# Editing an antibody Fv against UPF0225 protein J5U18_05080

The target was UPF0225 protein J5U18_05080, from Sphingobacteriaceae.

Target sequence: MKQSCPCGLAESYENCCLRIHSDLKVATTAEKLMRARYTAFVVQNIDFLVHTYHPSTRGEQEPEAIAQWAAENKWVGLEIIHATANTVEFKAHFLDASMQAHTHHERSTFKEFEGCWYFVDGLLVS

Starting Fv, numbered sequentially along each chain: VH: QVQLVQSGAEVKKPGASVKVSCKGSGYIFIFRNIHWVRQAPGQRLEWIGEINPKTGKTKYNQKFKGRVTLTVDISASTAYMELSSLRSEDTAVYYCARRKITSVYSFLDIWGQGTLVTVSS VL: DVVMTQSPLSLPVTPGEPASISCRSSQSPLHRKGRIRINWYLQKPGQSPQLLIYGTSNRASGVPDRFSGSGSGTDFTLKISRVEAEDVGVYYCMQIRRGIATFGQGTKVEIK

In silico complex, binder last:
Amino acid sequence: MKQSCPCGLAESYENCCLRIHSDLKVATTAEKLMRARYTAFVVQNIDFLVHTYHPSTRGEQEPEAIAQWAAENKWVGLEIIHATANTVEFKAHFLDASMQAHTHHERSTFKEFEGCWYFVDGLLVS
Amino acid sequence: QVQLVQSGAEVKKPGASVKVSCKGSGYIFIFRNIHWVRQAPGQRLEWIGEINPKTGKTKYNQKFKGRVTLTVDISASTAYMELSSLRSEDTAVYYCARRKITSVYSFLDIWGQGTLVTVSS
Amino acid sequence: DVVMTQSPLSLPVTPGEPASISCRSSQSPLHRKGRIRINWYLQKPGQSPQLLIYGTSNRASGVPDRFSGSGSGTDFTLKISRVEAEDVGVYYCMQIRRGIATFGQGTKVEIK
């Protein structure tokens, strides 16, 4: 039986975030891109994470560091707090390598570039 | 308890090499990069390089390029820094430190106790 | 190549008084959404550096709330609201960019 998408929507991964992982134009909103990026951490699709940084910030990223953080944590859920046209505030819940629970609470900024949405940067909300 | 424990003090002559070890415990070693930083007497902290223990990939401070080699032994949870062609100005305390990363933050959270390397004739 | 510049380099203090240390990153201006974040370390006499503040403003575990960090753009500040005797040592700002760690010159805080 197919599980629902890790992003929290009812559809299967194959009918939800995988479509966005296969074709970025399917992410028609910042929220859809953010959900697909969260799911990319869960399935360790590091190429998607790197390539969905906005071109202005992509060169600052370290693919190996992103992969380490994705792999060392067990991602248990995503909660959208609210979204605007170009921002998404969310909580990502995970267990660290010692099985301790954490919440990553972030307000993320997104921008369109050549008809697709891209992640620019985030600010942790304490 | 997470800790990094380094090898003991070394005295070397100019032109020799030194290899400092850094053993990690209390965490999964391959999940965190190890940085090496030195501090000459009375001087600022100076970054030497970084190694990814999972892949073996390294980055070096250009100042040390060609003289420093960073390696790991995953089975021993130990990182090594080897500095060759030693000079008197390489006299310093050498630290290892563990890098912690999130999607938005990166910092050195745990440091070894330091290893004094003295280069004298 | 990033250069981190601290001010002052020497800071004599009276216990009970506030203290402030500035740090500037030479990192070229980035896209308006690309944010520079820095970390602060204290090296007490005879000890290894210890993390105080990460990501500009977040206190590390066990760090007293008299320490606070702030800043934006390329300019950053560490504040100690009320200096205590155990706060003496050298304070370093640091930035990691693409895996390269760059430290400031250090600010030596000592009792007057």
């Amino acid at each position: 039986m197919k599980q629902s998408c890790p992003c929290g929507l009812a559809e299967s991964y194959e009918n939800c975030c995988l479509r966005i992982h296969s074709d970025l134009k399917v992410a028609t909103t910042a929220e859809k891109l953010m959900r697909a990026r969260y799911t990319a951490f869960v399935v360790q699709n590091i190429d998607f994470l790197v390539h969905t940084y906005h071109p202005s910030t992509r060169g600052e990223q370290e693919p190996e560091a992103i992969a380490q953080w994705a792999a060392e944590n067990k991602w248990v859920g995503l909660e959208i707090i609210h979204a605007t046209a170009n921002t998404v505030e969310f909580k990502a819940h995970f267990l660290d390598a010692s099985m301790q629970a954490h919440t990553h609470h972030e307000r993320s900024t997104f921008k369109e570039f050549e008809g697709c949405w891209y992640f620019v940067d985030g600010l942790l909300v304490s | 308890q997470v800790q990094l424990v380094q090898s003991g003090a070394e005295v070397k002559k100019p032109g020799a090499s030194v290899k400092v070890s850094c053993k990690g415990s209390g965490y999964i070693f391959i999940f965190r990069n190890i940085h090496w930083v030195r501090q000459a007497p009375g001087q600022r902290l100076e970054w030497i390089g970084e190694i990814n223990p999972k892949t073996g990939k390294t980055k070096y401070n250009q100042k040390f390029k060609g003289r420093v080699t960073l390696t790991v032994d995953i089975s021993a949870s130990t990182a090594y820094m080897e500095l060759s062609s030693l000079r008197s100005e390489d006299t310093a305390v050498y630290y290892c430190a563990r890098r912690k990363i999130t999607s938005v933050y990166s910092f050195l959270d745990i440091w070894g106790q330091g290893t004094l390397v003295t280069v004298s004739s | 190549d990033v250069v981190m510049t601290q001010s002052p380099l020497s800071l004599p203090v009276t216990p009970g008084e506030p203290a402030s240390i500035s740090c500037r990153s030479s990192q070229s201006p980035l896209h308006r959404k690309g944010r520079i974040r820095i970390n602060w370390y204290l090296q007490k006499p005879g000890q290894s550096p210890q993390l105080l503040i990460y990501g500009t403003s977040n206190r590390a575990s066990g760090v007293p709330d008299r320490f606070s960090g702030s800043g934006s753009g390329t300019d950053f500040t560490l504040k100690i609201s009320r200096v205590e005797a155990e706060d003496v040592g050298v304070y370093y700002c640091m930035q990691i960019r693409r895996g390269i760690a760059t430290f400031g010159q250090g600010t030596k805080v000592e009792i007057k």

All structures and effects on binding described here were computed rather than measured.

## 1. VH Asn33Asp, Arg99Leu and Thr102Pro

Together, VH Asn33Asp, Arg99Leu and Thr102Pro were predicted to make the binder far less sticky toward the target. In the starting design, VH Asn33 hydrogen-bonded to target Gln68, VH Arg99 formed a salt bridge with target Glu62, and VH Thr102 rested against target Trp69. The variant could not be placed reliably, so its contacts were unknown. Removing a positive charge and adding a negative one probably suited this acidic surface poorly, and proline may have distorted CDR-H3, but the effects could not be separated.

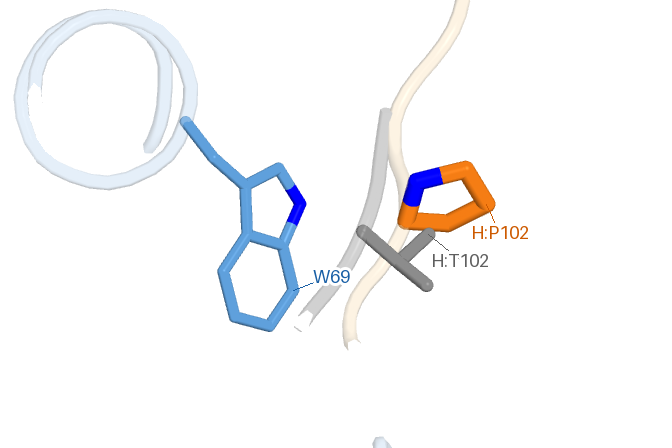
VH Thr102Pro beside target Trp69, with the variant laid onto the earlier design's pose, the old side chain in gray, the new one in orange and the target in blue. These views use one predicted model apiece and draw its polar contacts as dashes; the text counts only contacts that most of the models share.

## 2. VH Arg99Lys and Thr102Ser, VL Leu30Val

VH Arg99Lys and Thr102Ser were evaluated with VL Leu30Val, and the predicted effect on binding was unfavorable. All were conservative, yet no dependable pose emerged. Lysine kept the charge facing target Glu62 but lacked arginine's forked hydrogen-bonding group, while serine lacked a methyl that may have helped against target Trp69. VL Leu30 had made no consistent target contact, though that did not clear it of blame.

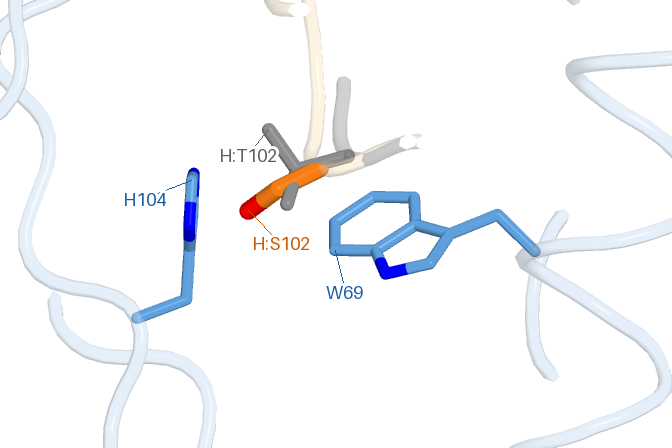
VH Thr102Ser with target Trp69 and His104.

## 3. VL Arg97His

In the prediction, the VL Arg97His variant seemed to bind less strongly than the starting design, still the best design so far. The arginine, in CDR-L3, had formed a salt bridge with target Glu60. The variant's pose was uncertain, but histidine is shorter and mostly uncharged at neutral pH, so losing that pairing was the likely cost.

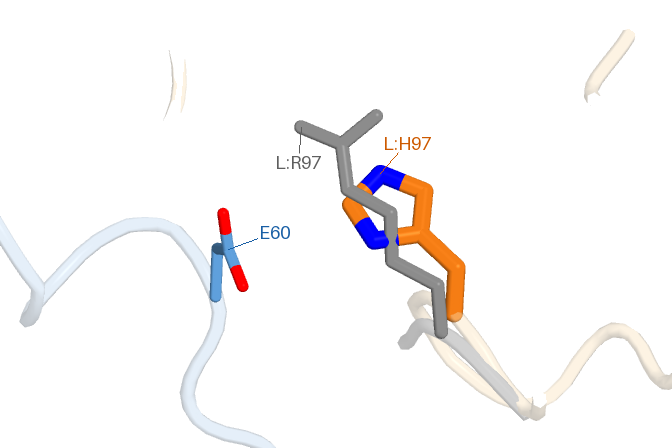
VL Arg97His with target Glu60.

## 4. VH Phe31Met and Val104Ile

After VH Phe31Met and Val104Ile, predicted affinity was essentially unchanged. In CDR-H1, Phe31 had covered target Ala71 and Glu72, whereas methionine kept only Glu72. In CDR-H3, isoleucine retained valine's contacts with target Gly122 and Leu124 and added Glu106 and Leu123. A loss may have offset a gain, or neither edit mattered much. Neither was kept.

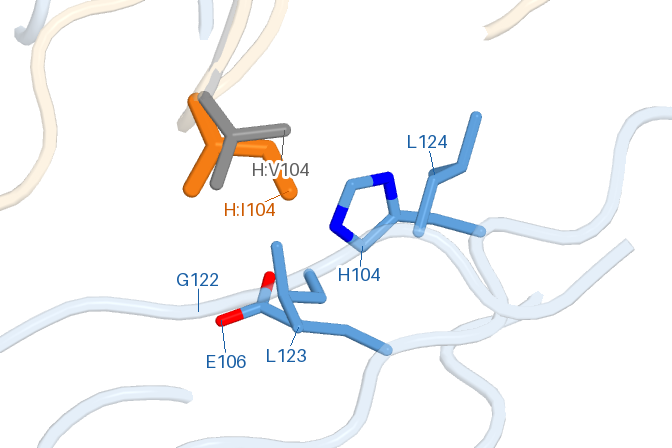
VH Val104Ile with target His104, Glu106, Gly122, Leu123 and Leu124.

## 5. VH Thr102Ser, VL Arg37Ser

Pairing VH Thr102Ser with VL Arg37Ser left the modelled binder far less sticky. VL Arg37, in CDR-L1, had made a salt bridge to target Asp121 and a hydrogen bond to the backbone of target Gly122. Serine had neither the charge nor the reach to replace it, a plausible source of the loss. However, the variant gave no trustworthy pose, and trimming VH Thr102 beside target Trp69 could also have contributed.

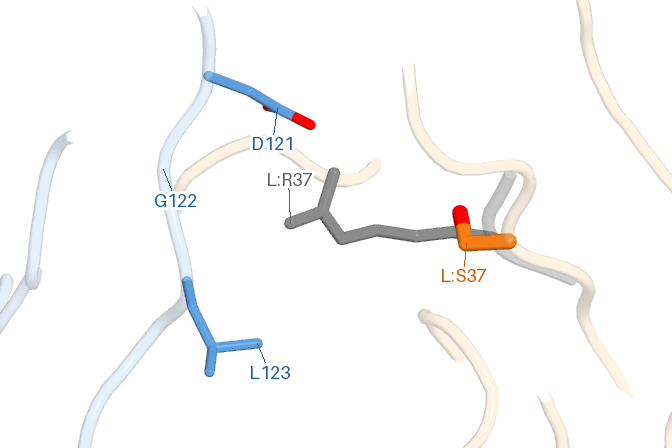
VL Arg37Ser, overlaid on the earlier design's pose, with target Asp121, Gly122 and Leu123.

## 6. VH Ser103Gly

VH Ser103Gly was assessed alone, and the computed verdict on binding was favorable. This CDR-H3 serine had leaned on target Trp69 and hydrogen-bonded to target His104 and Glu106, while glycine only grazed Trp69 and His104. Those losses did not explain the gain, but the neighboring contacts shifted too. VH Ile101 took over from VH Thr102 against target Trp69, and VH Val104 exchanged target Leu124 for Phe119.

Glycine's small size and backbone freedom may have let the loop settle better against these aromatic rings. This variant became the best design so far.

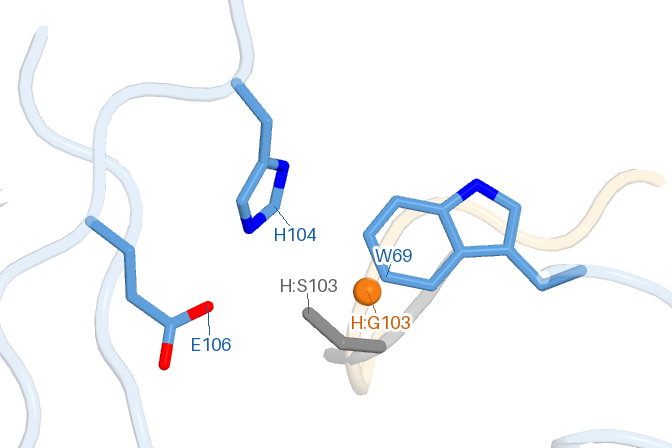
VH Ser103Gly with target Trp69, His104 and Glu106.

## 7. VL Lys33Leu and Arg98Lys

With VL Lys33Leu and Arg98Lys, the modelled Fv appeared to bind more strongly than the best design so far. In CDR-L1, Lys33 had only brushed target Ser56 and Thr57, whereas leucine nestled against target His54, Ser56 and Val120. In CDR-L3, Lys98 preserved arginine's hydrogen bond to the backbone of target Gly59, while its packing moved from target Glu62 to Glu60.

Burying leucine's nonpolar surface was an attractive explanation, although neither edit was tested alone. Both were carried forward.

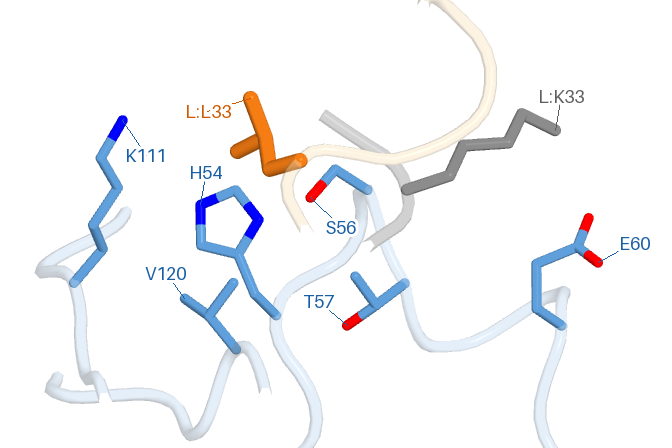
VL Lys33Leu with target His54, Ser56, Thr57, Glu60, Lys111 and Val120.

## 8. VH Phe31His and Gly103Trp

Following VH Phe31His and Gly103Trp, computed affinity fell sharply. The tryptophan looked well engaged, lying against target Phe41, Trp69, Trp75, Phe90, Ala92 and His104 and hydrogen-bonding to that histidine. Yet target Trp69 passed from VH Ile101 back to VH Thr102, reversing the shift seen with glycine.

Meanwhile, VH His31 only skimmed target Gln68 and Glu72, where phenylalanine had covered Ala71, Glu72 and Ala97, and VH Ile28 also lost target Ala97. Poorer CDR-H1 packing, a displaced CDR-H3, or both may have outweighed the new contacts. The edits were dropped.

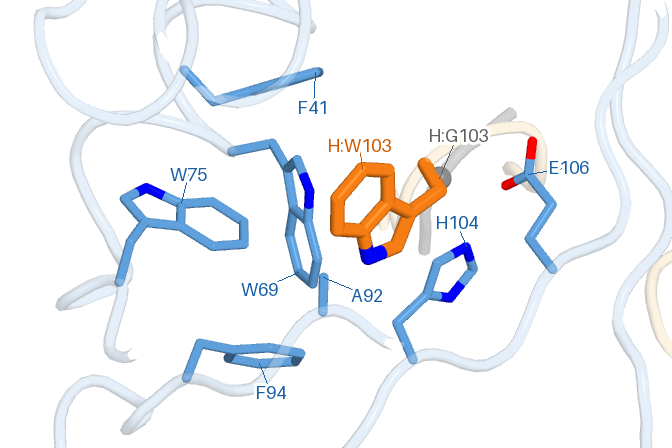
VH Gly103Trp with target Phe41, Trp69, Trp75, Ala92, Phe94, His104 and Glu106.

## 9. VH Ile30His, Phe31Asn and Arg99Asn

VH Ile30His, Phe31Asn and Arg99Asn rendered the binder much less sticky in the prediction, and its placement was unresolved. VH Ile30 had scarcely reached target Gln68, so the more obvious suspects were the lost ring at VH 31 and the lost charge at VH 99, opposite target Glu62. That reading fitted the earlier variants at these positions, though none isolated either one.

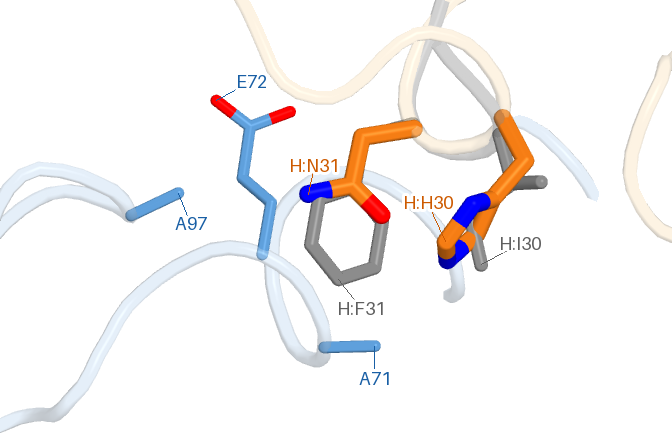
VH Phe31Asn and Ile30His, superposed on the earlier design's pose, with target Ala71, Glu72 and Ala97.

## 10. VH Ile28Thr and Val104Thr

When VH Ile28Thr and Val104Thr were evaluated, the call on predicted binding was favorable. VH Thr28 retained only a trace of isoleucine's contact with target Ala97. VH Val104 had sat against target Phe119 and Gly122; threonine kept the Phe119 contact and hydrogen-bonded to target Asp121 and the Gly122 backbone.

Threonine has nearly valine's shape but carries a hydroxyl, which may have suited this partly polar site better than the extra bulk of isoleucine in variant 4. The gain still belonged to the pair, and both edits were kept.

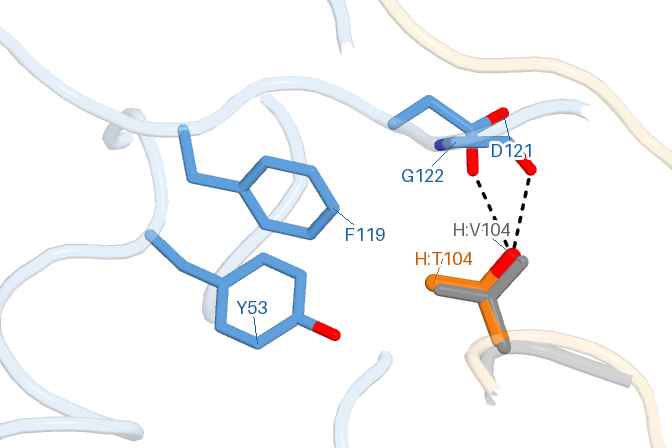
VH Val104Thr with target Tyr53, Phe119, Asp121 and Gly122.

## 11. VH Ser106Lys

As modelled, the VH Ser106Lys variant seemed to bind about as strongly as the best design so far. The CDR-H3 serine had no lasting target contact, and lysine added a salt bridge to target Glu62. That glutamate was already paired with VH Arg99, so another partner may have barely repaid the cost of shedding water. The edit was not adopted at this step.

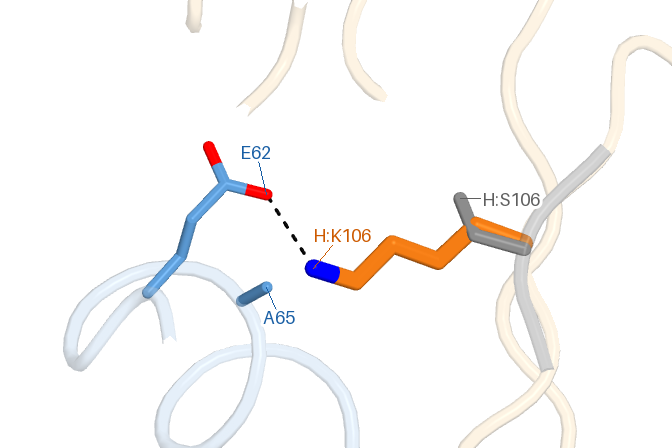
VH Ser106Lys with target Glu62 and Ala65.

## 12. VH Asn52Ser, VL Asn58Asp

Predicted affinity after VH Asn52Ser and VL Asn58Asp was greatly reduced. In the best design so far, VH Asn52 in CDR-H2 made only glancing contact with target Glu64 and Gln68, as did VL Asn58 in CDR-L2 with target Leu124. These contacts did not explain so large a loss, and the variant had no reliable pose. Altered loop structure or the added negative charge remained possibilities.

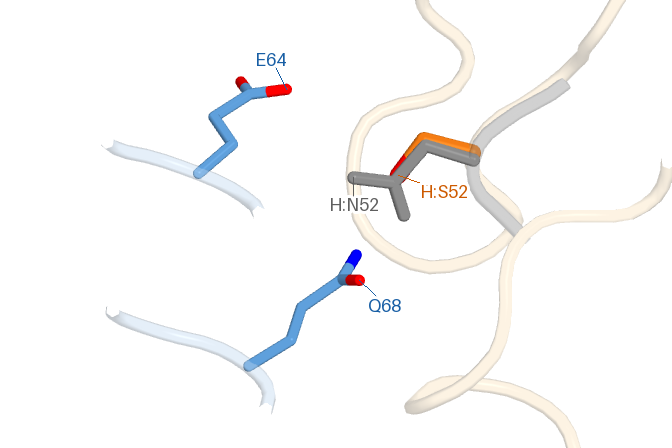
VH Asn52Ser with target Glu64 and Gln68.

## 13. VH Thr55Ser

VH Thr55Ser was predicted to leave the binder about as sticky as before. The CDR-H2 threonine had no persistent target contact, and serine just reached target Glu64. Elsewhere, VL Arg35 gained packing against target Leu123. These adjustments apparently counted for little, and the best design so far stood.

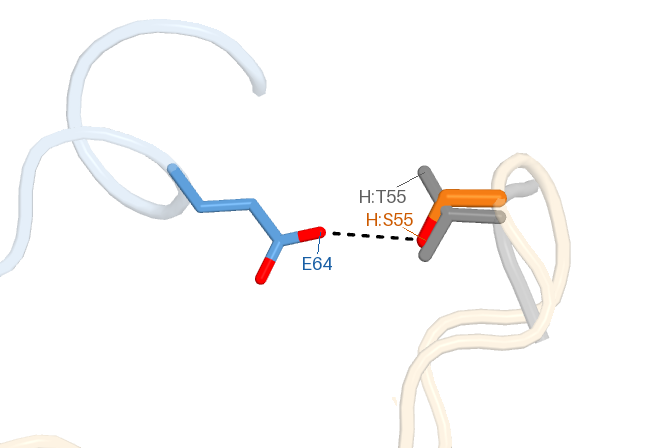
VH Thr55Ser with target Glu64.

## 14. VH Thr55Ser and Ser106Lys, VL Gly34Ser

VH Thr55Ser and Ser106Lys were assessed together with VL Gly34Ser, and the computed effect on binding was favorable. VH Ser55 again grazed target Glu64, and VH Lys106 again paired with target Glu62. VL Gly34 had lightly touched target Thr57 and Val120, whereas serine sat against target Asp121. VL Arg35 picked up target Leu123 and VL Lys98 gained a salt bridge to target Glu60, although VH Thr104 lost its hydrogen bond to target Asp121.

Each VH edit had been neutral alone, which pointed to the VL serine, either by itself or in cooperation with them. All three were kept.

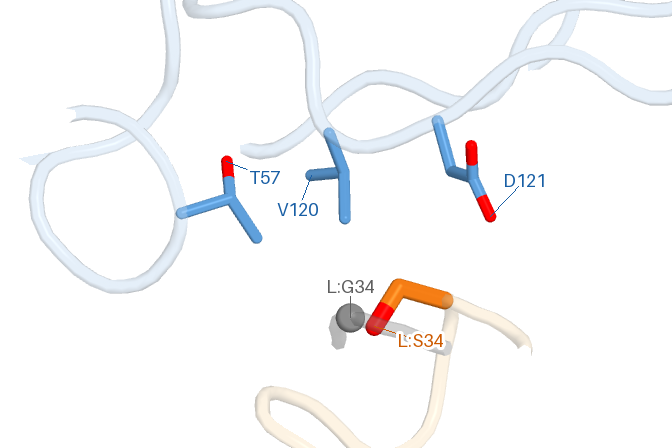
VL Gly34Ser with target Thr57, Val120 and Asp121.

## The overall best design

Variant 14 was the overall best, with predicted binding far better than at the start. It carried VH Ile28Thr, Thr55Ser, Ser103Gly, Val104Thr and Ser106Lys, with VL Lys33Leu, Gly34Ser and Arg98Lys.

Final sequence: VH: QVQLVQSGAEVKKPGASVKVSCKGSGYTFIFRNIHWVRQAPGQRLEWIGEINPKSGKTKYNQKFKGRVTLTVDISASTAYMELSSLRSEDTAVYYCARRKITGTYKFLDIWGQGTLVTVSS VL: DVVMTQSPLSLPVTPGEPASISCRSSQSPLHRLSRIRINWYLQKPGQSPQLLIYGTSNRASGVPDRFSGSGSGTDFTLKISRVEAEDVGVYYCMQIRKGIATFGQGTKVEIK

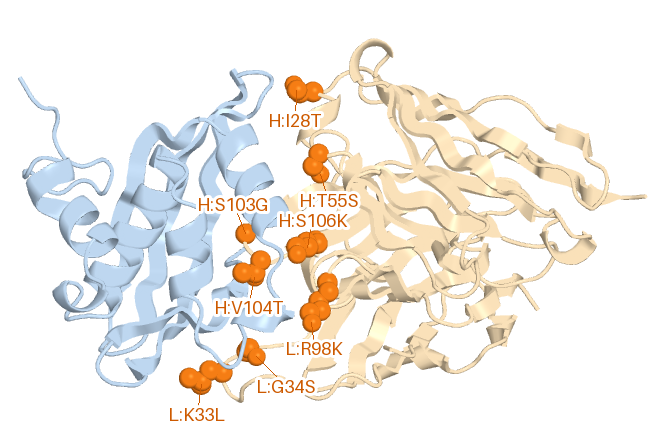
The whole final complex, with the target in pale blue, the binder in pale orange and side chains that differ from the start as orange spheres.

## What this target wants from a binder

The predictions favored basic side chains facing the target's acids. In the final model, VH Lys59, Arg99 and Lys106 met target Glu62, VL Arg97 and Lys98 met Glu60, VH Lys57 met Glu64, VH Arg32 met Glu72, and VL Arg37 met Asp121. VL Arg97 had the cleanest support, while extra charge at VH 106 alone brought no clear benefit.

They also favored hydrophobic packing by VH Phe31 on target Ala71 and Glu72, VH Ile101 on target Ala65 and Trp69, and VH Tyr105 on target Leu124. Glycine was preferred at VH 103. Threonine at VH 104, serine at VL 34 and leucine at VL 33 each belonged to a favorable combination, although that leucine ended up against target Thr109, away from its earlier partners.

The predictions argued against histidine at VL 97 and, less certainly because the edits came in groups, against replacing VH Arg99, VH Thr102 or VL Arg37, putting a polar residue at VH 31, or adding bulk at VH 103. Combining VH Asn52Ser with VL Asn58Asp was also disfavored. Added contacts did not reliably improve predicted binding, and how each side chain let its neighbors sit appeared to matter as well.